# Nanobody variants against a Pseudomonadota ferredoxin

The nanobody covered a surface of Pseudomonadota ferredoxin formed by strands, helical segments and adjoining loops, where hydrophobic side chains lay among charged and polar ones. Nothing here was measured: every structure and every effect on binding is a prediction.

Target sequence: MYVILTTKPDEFHTVMEDGVTSVESYDYIFYGRKRANFTIAQIDGAERITIVEDTPPNIVNKVPSKLFESFGTLEEARAELDTLTHYGSMDIELRLV

Starting nanobody sequence: EVQVVESGGGLVQPGGSLRLSCAASGFPATTKIIAMAWYRQAPGNQHERVAIILVYDIISYRDSVKGRFTISRDNAKNTGYLQMNSLKSEDTAVYYCATYAFDVNDPDRENEYWGQGTQVTVSS

Predicted starting complex, target first:
Amino acid sequence: MYVILTTKPDEFHTVMEDGVTSVESYDYIFYGRKRANFTIAQIDGAERITIVEDTPPNIVNKVPSKLFESFGTLEEARAELDTLTHYGSMDIELRLV
Amino acid sequence: EVQVVESGGGLVQPGGSLRLSCAASGFPATTKIIAMAWYRQAPGNQHERVAIILVYDIISYRDSVKGRFTISRDNAKNTGYLQMNSLKSEDTAVYYCATYAFDVNDPDRENEYWGQGTQVTVSS
């Protein structure tokens, strides 16, 4: 089972703890500027996903993994990410990292 | 006492629109809401998640409603919304709001709170 995890620079990041395995990671580039990172991860036993705010007081949120949209295959997760580039003539790029 | 109350349901024609509201109240001051979701259940069916909005505005939709429904929330009022456009007969169901929260003093235990539901009927 695959999920898409989000990190936004200077806002929050998702922590890769036990039971969460990063598979592929993409930077979302909007008009030459990184706006986010999307990580396709496998969930194997993690009941919660840890998200940490990057501004003081750096609040930690533990979000039940069941609340994230899940995909049965890596290809389905990739297809969902690909929809983020369907904004006509906008300069949008997903860059594998 | 925690209360979750839906409103905005009704009878509409195919192609019509409705806006559902979910008012959540009565949380202790130490409570952090981490998600609000809309579920629906038609008679004889299992309930299904229609849309969810997580902390940091991470949003997902059921495929059958993408492009027609929009979830949002007003954090200051602990209120969530579901704007439903281009309604179809298969959207007929009781719609439930679910609120997911935890107590900051016990962050490893989350609580779910559900409303009583609001009927949406899409019929000619």
């Amino acid at each position: 089972m695959y999920v898409i995890l989000t990190t936004k620079p200077d806002e929050f990041h998702t922590v890769m703890e036990d039971g969460v395995t990063s598979v592929e990671s993409y930077d979302y580039i909007f008009y030459g500027r990184k706006r986010a990172n999307f990580t396709i991860a496998q969930i194997d036993g993690a009941e919660r996903i840890t998200i940490v705010e990057d501004t003081p007081p750096n609040i930690v949120n533990k979000v039940p993994s069941k609340l994230f949209e899940s995909f049965g295959t890596l290809e389905e997760a990739r297809a969902e990410l690909d929809t983020l580039t369907h904004y006509g003539s906008m300069d949008i790029e997903l860059r594998l990292v | 006492e925690v209360q979750v109350v839906e409103s905005g349901g009704g009878l509409v024609q195919p192609g019509g629109s409705l806006r559902l509201s979910c008012a959540a109240s009565g949380f202790p001051a130490t409570t952090k809401i981490i998600a609000m979701a809309w579920y629906r259940q038609a008679p004889g069916n299992q309930h299904e998640r229609v849309a969810i909005i997580l902390v940091y505005d991470i949003i997902s939709y059921r495929d059958s409603v993408k492009g027609r429904f929009t979830i949002s929330r007003d954090n200051a009022k602990n209120t969530g919304y579901l704007q439903m456009n281009s309604l179809k007969s298969e959207d007929t169901a009781v719609y439930y709001c679910a609120t997911y929260a935890f107590d900051v003093n016990d962050p490893d235990r989350e609580n779910e709170y559900w409303g009583q539901g609001t009927q949406v009927t899409v019929s000619s």

Residues are numbered sequentially along each chain, not by an antibody scheme. Each variant was compared with the reference, the best design up to that point.

## CDR3 beside target Arg48 and Lys62

Trial 1 made E110T in CDR3, where the glutamate formed a salt bridge with target Arg48 and rested against Pro64. The substitution was predicted to raise affinity and entered the reference. Thr110 kept the proline contact, and binder Ile58 reached target Thr6. The salt bridge was apparently dispensable, perhaps because it barely repaid the cost of desolvating the charges.

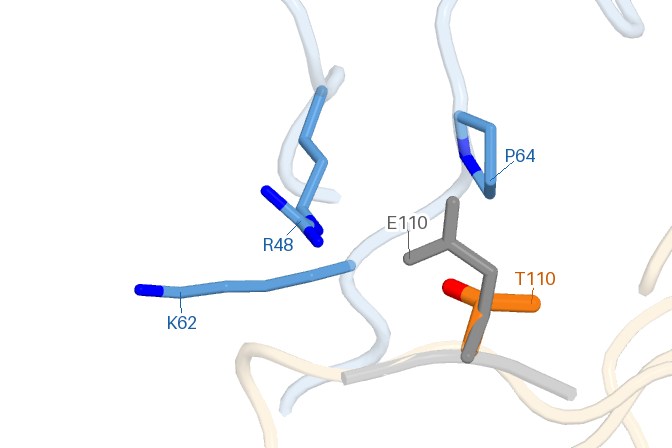
E110T beside target Arg48, Lys62 and Pro64, with the old side chain gray, the new one orange and target residues blue. Each close-up shows one of several predicted models, with close polar atoms joined by dashes; the text counts only contacts that most of the models share.

Trial 2 applied F102L to a CDR3 ring that grazed target Val60, Asn61 and Lys62. The variant bound about as tightly in the model and was not kept. Leucine only brushed Lys62, suggesting that one marginal contact had replaced another.

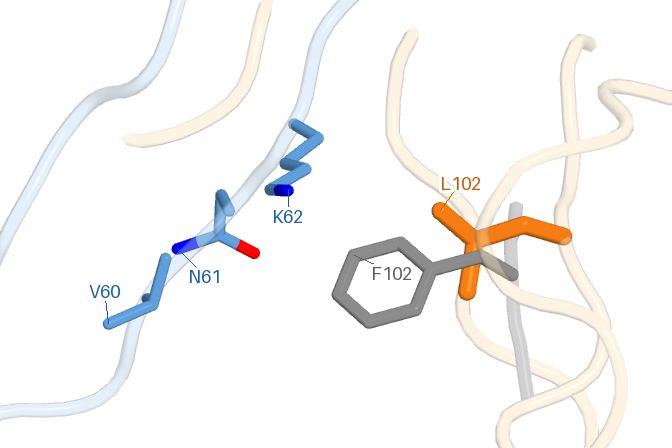
F102L with target Val60, Asn61 and Lys62.

In trial 3, D108E lengthened a CDR3 aspartate that paired with target Lys62 and hydrogen-bonded through its backbone to Arg48. Predicted affinity turned out essentially unchanged, and Asp108 stayed. Glutamate kept only the backbone bond, so this salt bridge did not appear essential.

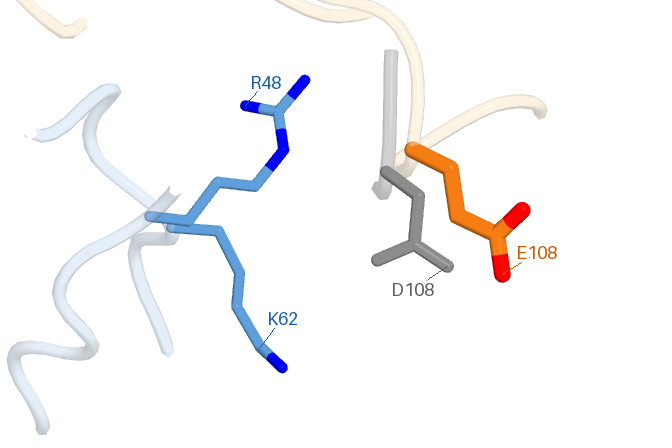
D108E with target Arg48 and Lys62.

## CDR1 and CDR2 around target Ile59, Leu67 and Glu69

Trial 4 made I52M in CDR2, where isoleucine lay against target Leu67. It was expected to lower affinity and was dropped. Methionine also met Leu67, so the contacts did not explain the decline.

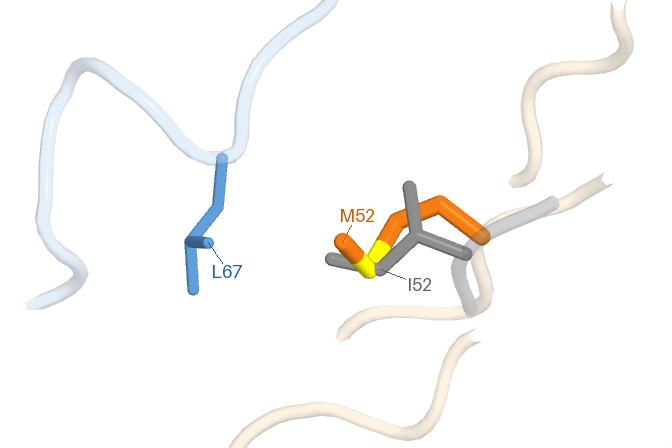
I52M with target Leu67.

Trial 5 introduced K32R at a CDR1 lysine that skimmed target Ile59 and Asn61. The variant was predicted to bind more tightly and became the reference. Arginine made only slight contact with Ile59, leaving no clear structural reason for the gain.

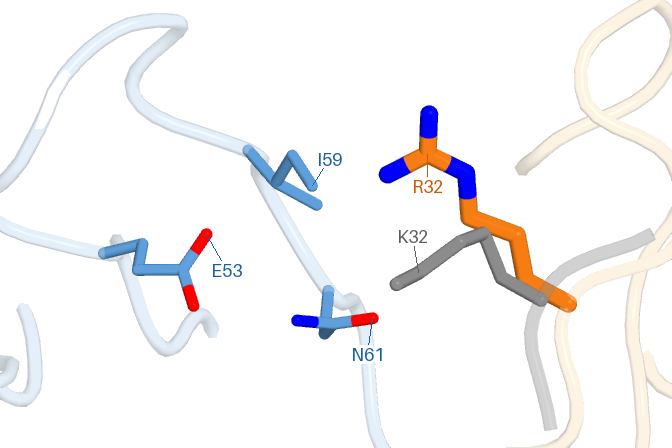
K32R with target Glu53, Ile59 and Asn61.

Trial 6 combined S60R and F102L. In this reference, CDR2 Ser60 sat against target Glu69 and Phe102 against Asn61. Computed affinity came out lower, and neither was kept. Arg60 only grazed target Ile4, Thr6, Glu69 and Leu84, Leu102 brushed Lys62, and binder Lys66 lost its salt bridge to Glu69. Binder Arg49 and Leu54 also lost packing. Since F102L alone had been neutral in an earlier reference, the bulky arginine was the likelier cause.

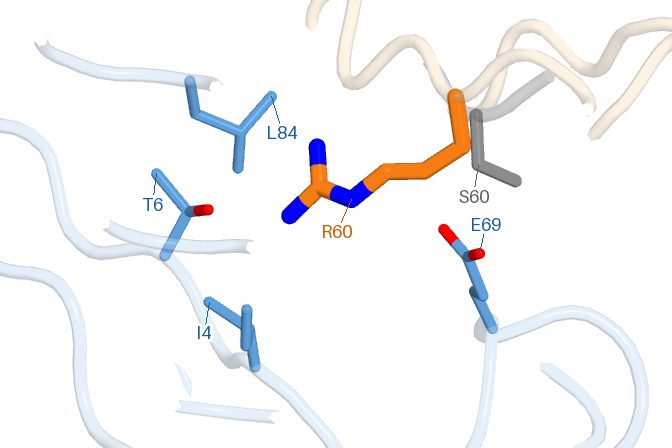
S60R with target Ile4, Thr6, Glu69 and Leu84.

## CDR3 along the target from Val60 to Leu67

Trial 7 paired R109W with E112F. Binder Arg109 scarcely reached target Arg48, while Glu112 formed a salt bridge with target Lys66. The pair was expected to lower affinity sharply and was discarded. Trp109 remained peripheral, and Phe112 found no stable partner. Losing the charge pair plausibly contributed, although neither substitution was tested alone.

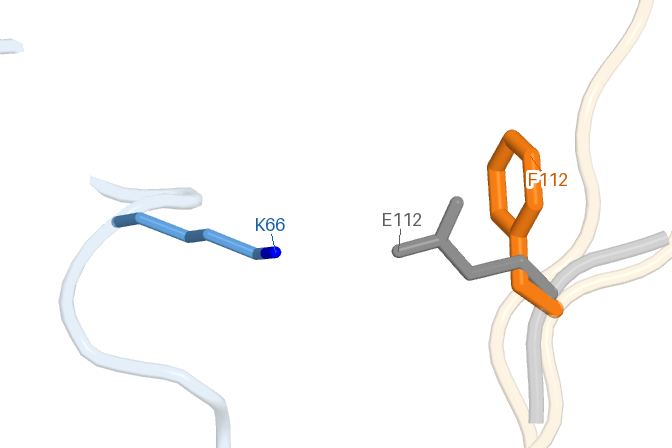
E112F with target Lys66.

Trial 8 made Y100L and D108I, replacing a tyrosine on target Leu67 and the aspartate that engaged Arg48 and Lys62. The variant bound far more loosely in the model and was set aside. Leu100 still met Leu67, and Ile108 kept the backbone bond but not the salt bridge. Given the tolerance of D108E, the cost may have come from removing the negative charge altogether, the aromatic ring, or both.

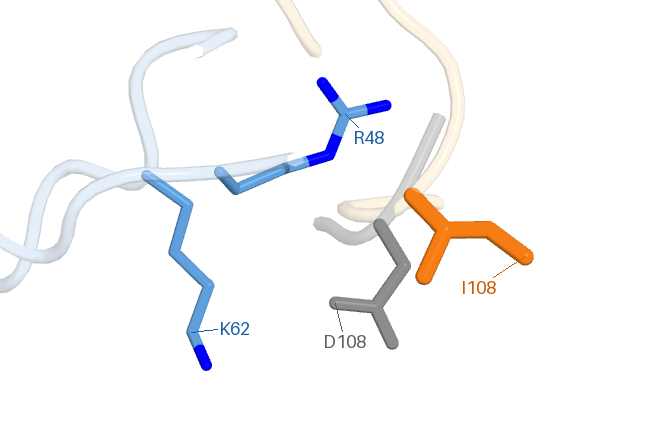
D108I with target Arg48 and Lys62.

Trial 9 combined F102N and P107L, at residues that lay against target Asn61 and grazed Lys62, respectively. Predicted affinity turned out higher, and both were carried forward. Asn102 hydrogen-bonded to the Lys62 backbone, Leu107 settled against Val60 and Lys62, and binder Arg32 bonded to the Val60 backbone. Together they seemed to match both the polar backbone and the nonpolar side-chain surface of this strand.

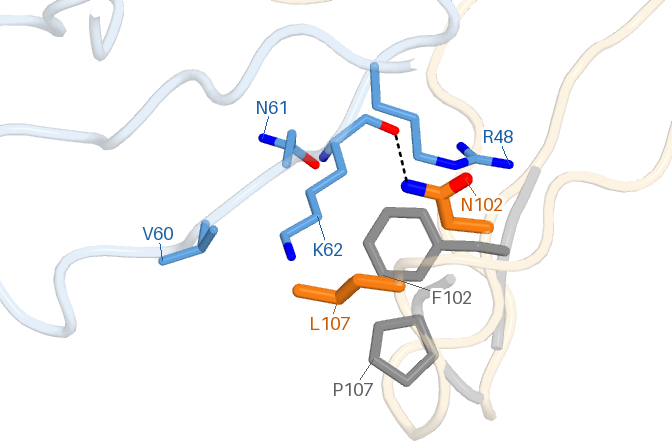
P107L and F102N with target Arg48, Val60, Asn61 and Lys62.

## The strand surface around target Phe12 and Asn61

Trial 10 made Y56F and Y100K. CDR2 Tyr56 lay against target Phe12, Ile51 and Glu53 and hydrogen-bonded to Glu53 and Asn61, while Tyr100 covered Leu67. The pair was expected to reduce affinity and was not adopted. Both positions kept their packing, but the Tyr56 hydrogen bonds disappeared, as did the Arg32 bond and the Glu112 salt bridge. A new positive charge near target Lys66 may have disturbed that bridge.

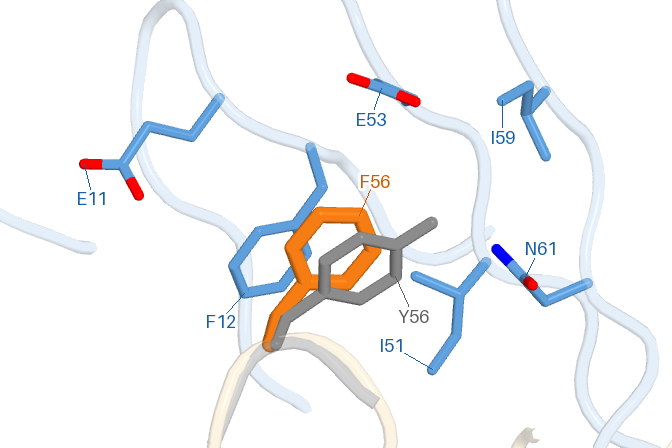
Y56F with target Phe12, Ile51, Glu53 and Asn61.

Trial 11 introduced V55T and Y56T, replacing a valine on target Asn61 and the same CDR2 tyrosine. The variant was predicted to bind more loosely and was dropped. Thr55 hardly reached Asn61, and Thr56 retained only Phe12, probably being too short to span the patch that the ring had covered.

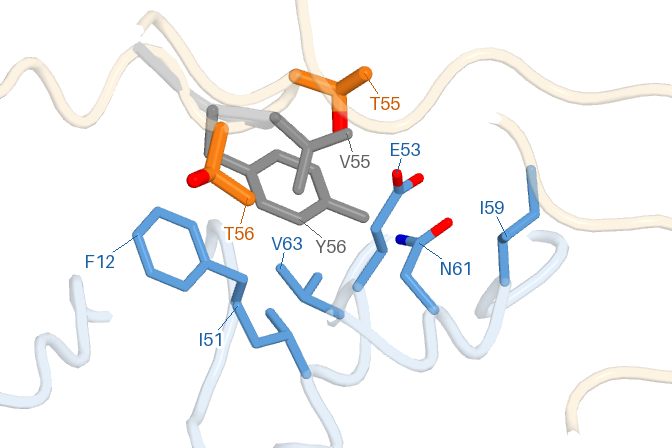
Y56T and V55T with target Phe12, Ile51, Glu53 and Asn61.

In trial 12, V55L enlarged the valine on target Asn61. Computed affinity was about the same, and Val55 stayed. Leucine preserved the contact, suggesting room for a larger aliphatic group but little benefit from it.

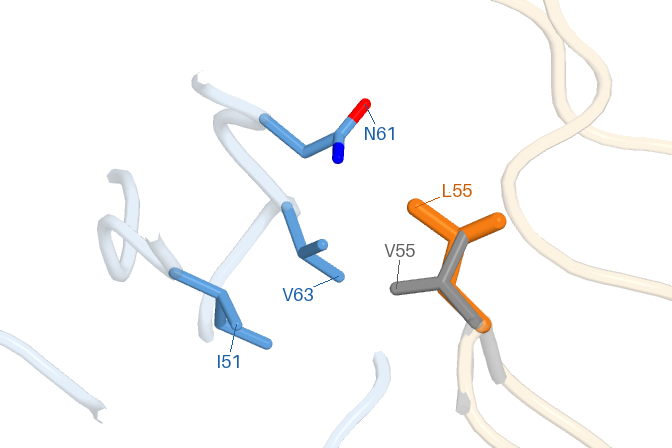
V55L with target Ile51, Asn61 and Val63.

## CDR1 and CDR3 near target Pro64

Trial 13 combined I34W and D108R. CDR1 Ile34 lightly touched the target from Asn61 to Pro64, and Asp108 engaged Arg48 and Lys62. The pair was expected to lower affinity greatly and was rejected. The binder could not be placed reliably, so its contacts were unknown. Crowding by tryptophan and repulsion between arginine and the basic target residues were both possible.

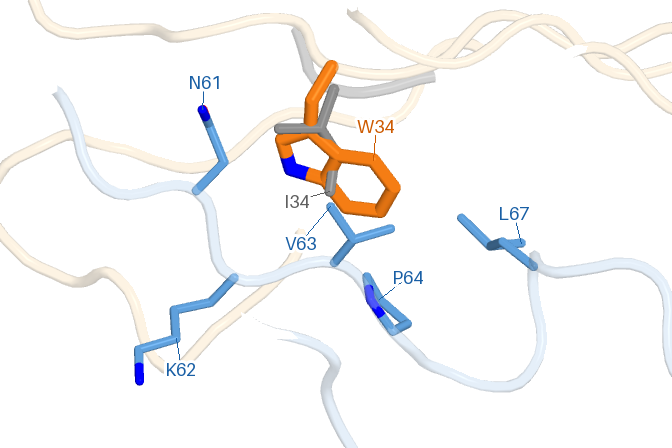
I34W with target Asn61, Lys62, Val63 and Pro64.

Trial 14 made I34F at the same isoleucine and L107F at the leucine on target Val60 and Lys62. The variant bound less tightly in the model and was not retained. Phe34 pressed against target Val63 and Pro64, but Phe107 only skimmed Arg48 and Lys62, and binder Asn102 and Asp108 lost their bonds to Lys62. One or both rings may have displaced CDR3 from the strand.

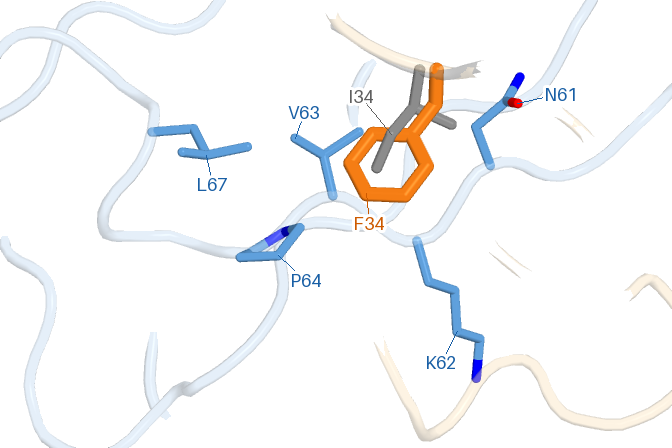
I34F with target Lys62, Val63 and Pro64.

## CDR2 and CDR3 across the strands and target Leu67

Trial 15 tested Y56F alone, removing the hydroxyl from the tyrosine bonded to target Glu53 and Asn61. Predicted affinity turned out much the same, and Tyr56 stayed. Phenylalanine lost both bonds but still covered Phe12, Ile51 and Glu53. The ring therefore seemed to matter most, which pointed to Y100K as the liability in trial 10.

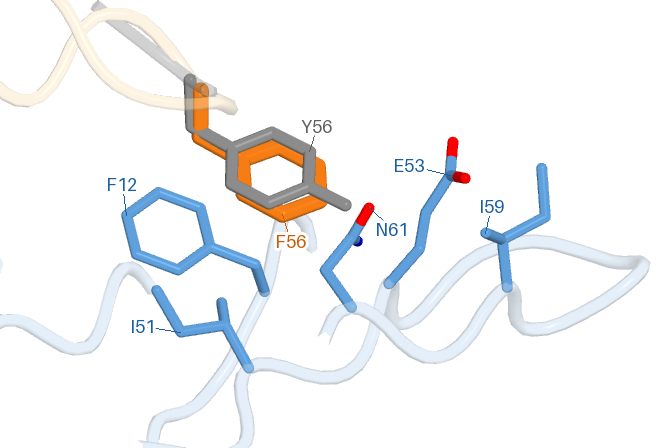
Y56F with target Phe12, Ile51, Glu53 and Asn61.

Trial 16 applied I52Y to the isoleucine on target Leu67. It was expected to weaken binding and was dropped. Tyrosine added contact with target Phe68 and a hydrogen bond to the Glu69 backbone, but binder Tyr56 lost its bond to Glu53 and binder Lys66 its bridge to Glu69. Accommodating the ring apparently cost more than it returned.

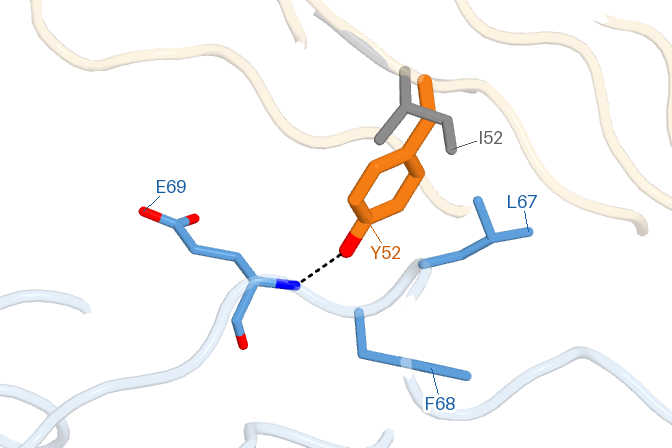
I52Y with target Leu67, Phe68 and Glu69.

Trial 17 paired P28S, at a CDR1 proline with no lasting target contact, with L107I, at the leucine on target Val60 and Lys62. The variant was predicted to bind about as tightly and was not kept. Ser28 likewise found no partner, and Ile107 held both contacts, suggesting that either branched side chain fitted.

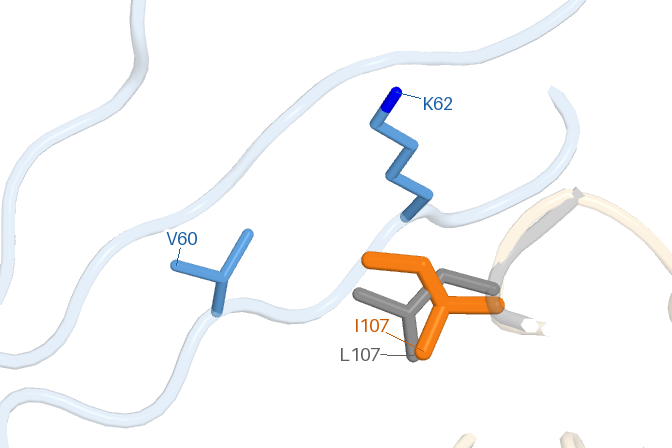
L107I with target Val60 and Lys62.

Trial 18 made Y100W and N102G, replacing the ring on target Leu67 and the asparagine bonded to the Lys62 backbone. Computed affinity came out similar, and the reference stood. Trp100 still covered Leu67, whereas Gly102 made no stable contact. Either the asparagine bond contributed little or the larger ring offset its loss.

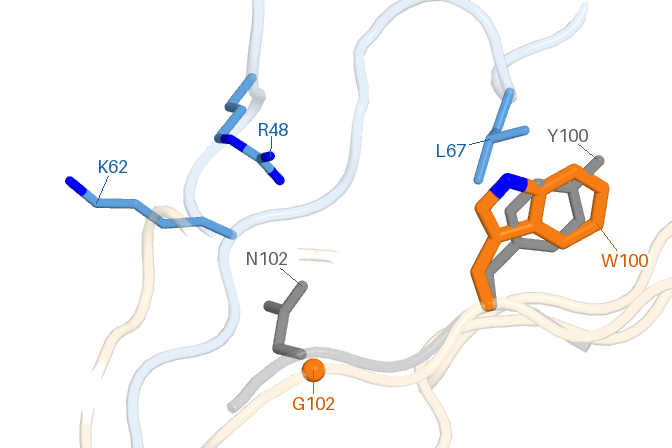
Y100W and N102G with target Arg48, Lys62 and Leu67.

Trial 19 repeated I52M in the current reference, where isoleucine still lay against target Leu67. It was expected to leave affinity intact and was not adopted. Methionine again kept that contact, which left the difference from trial 4 unexplained.

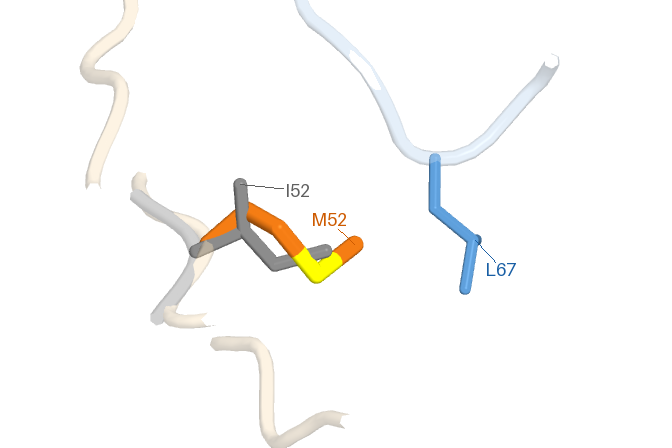
I52M with target Leu67.

## The complete interface

The best design was the trial 9 variant, carrying K32R, F102N, P107L and E110T. It was predicted to bind far better than the start, and its interface, in which Thr110 also hydrogen-bonded to target Arg48, was modelled with confidence.

Final nanobody sequence: EVQVVESGGGLVQPGGSLRLSCAASGFPATTRIIAMAWYRQAPGNQHERVAIILVYDIISYRDSVKGRFTISRDNAKNTGYLQMNSLKSEDTAVYYCATYANDVNDLDRTNEYWGQGTQVTVSS

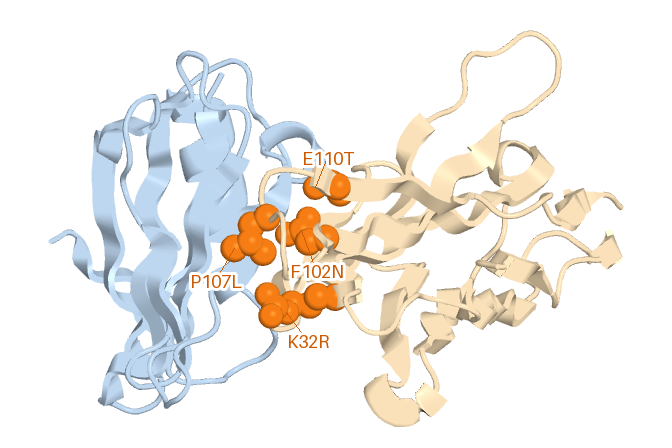
The final complex, with the target pale blue, the binder pale orange and side chains that differ from the start as orange spheres.

The predictions favored aromatic rings at binder position 56, over target Phe12 and Ile51, and position 100, on Leu67, supported by aliphatic side chains at 52, 55 and 107. They also favored arginine at 32, threonine at 110, and Asn102 together with Leu107 along the target strand. Acidic residues at 108 and 112 appeared to suit target Lys62 and Lys66, although these charges were removed only in paired substitutions. Binder Arg49, Leu54 and Lys66 supplied further contacts but were never varied.

The predictions argued against tyrosine at 52 and, on the less direct evidence of paired substitutions, against large rings at 34 or 107, a small side chain at 56, and positive charge at 60, 100 or 108.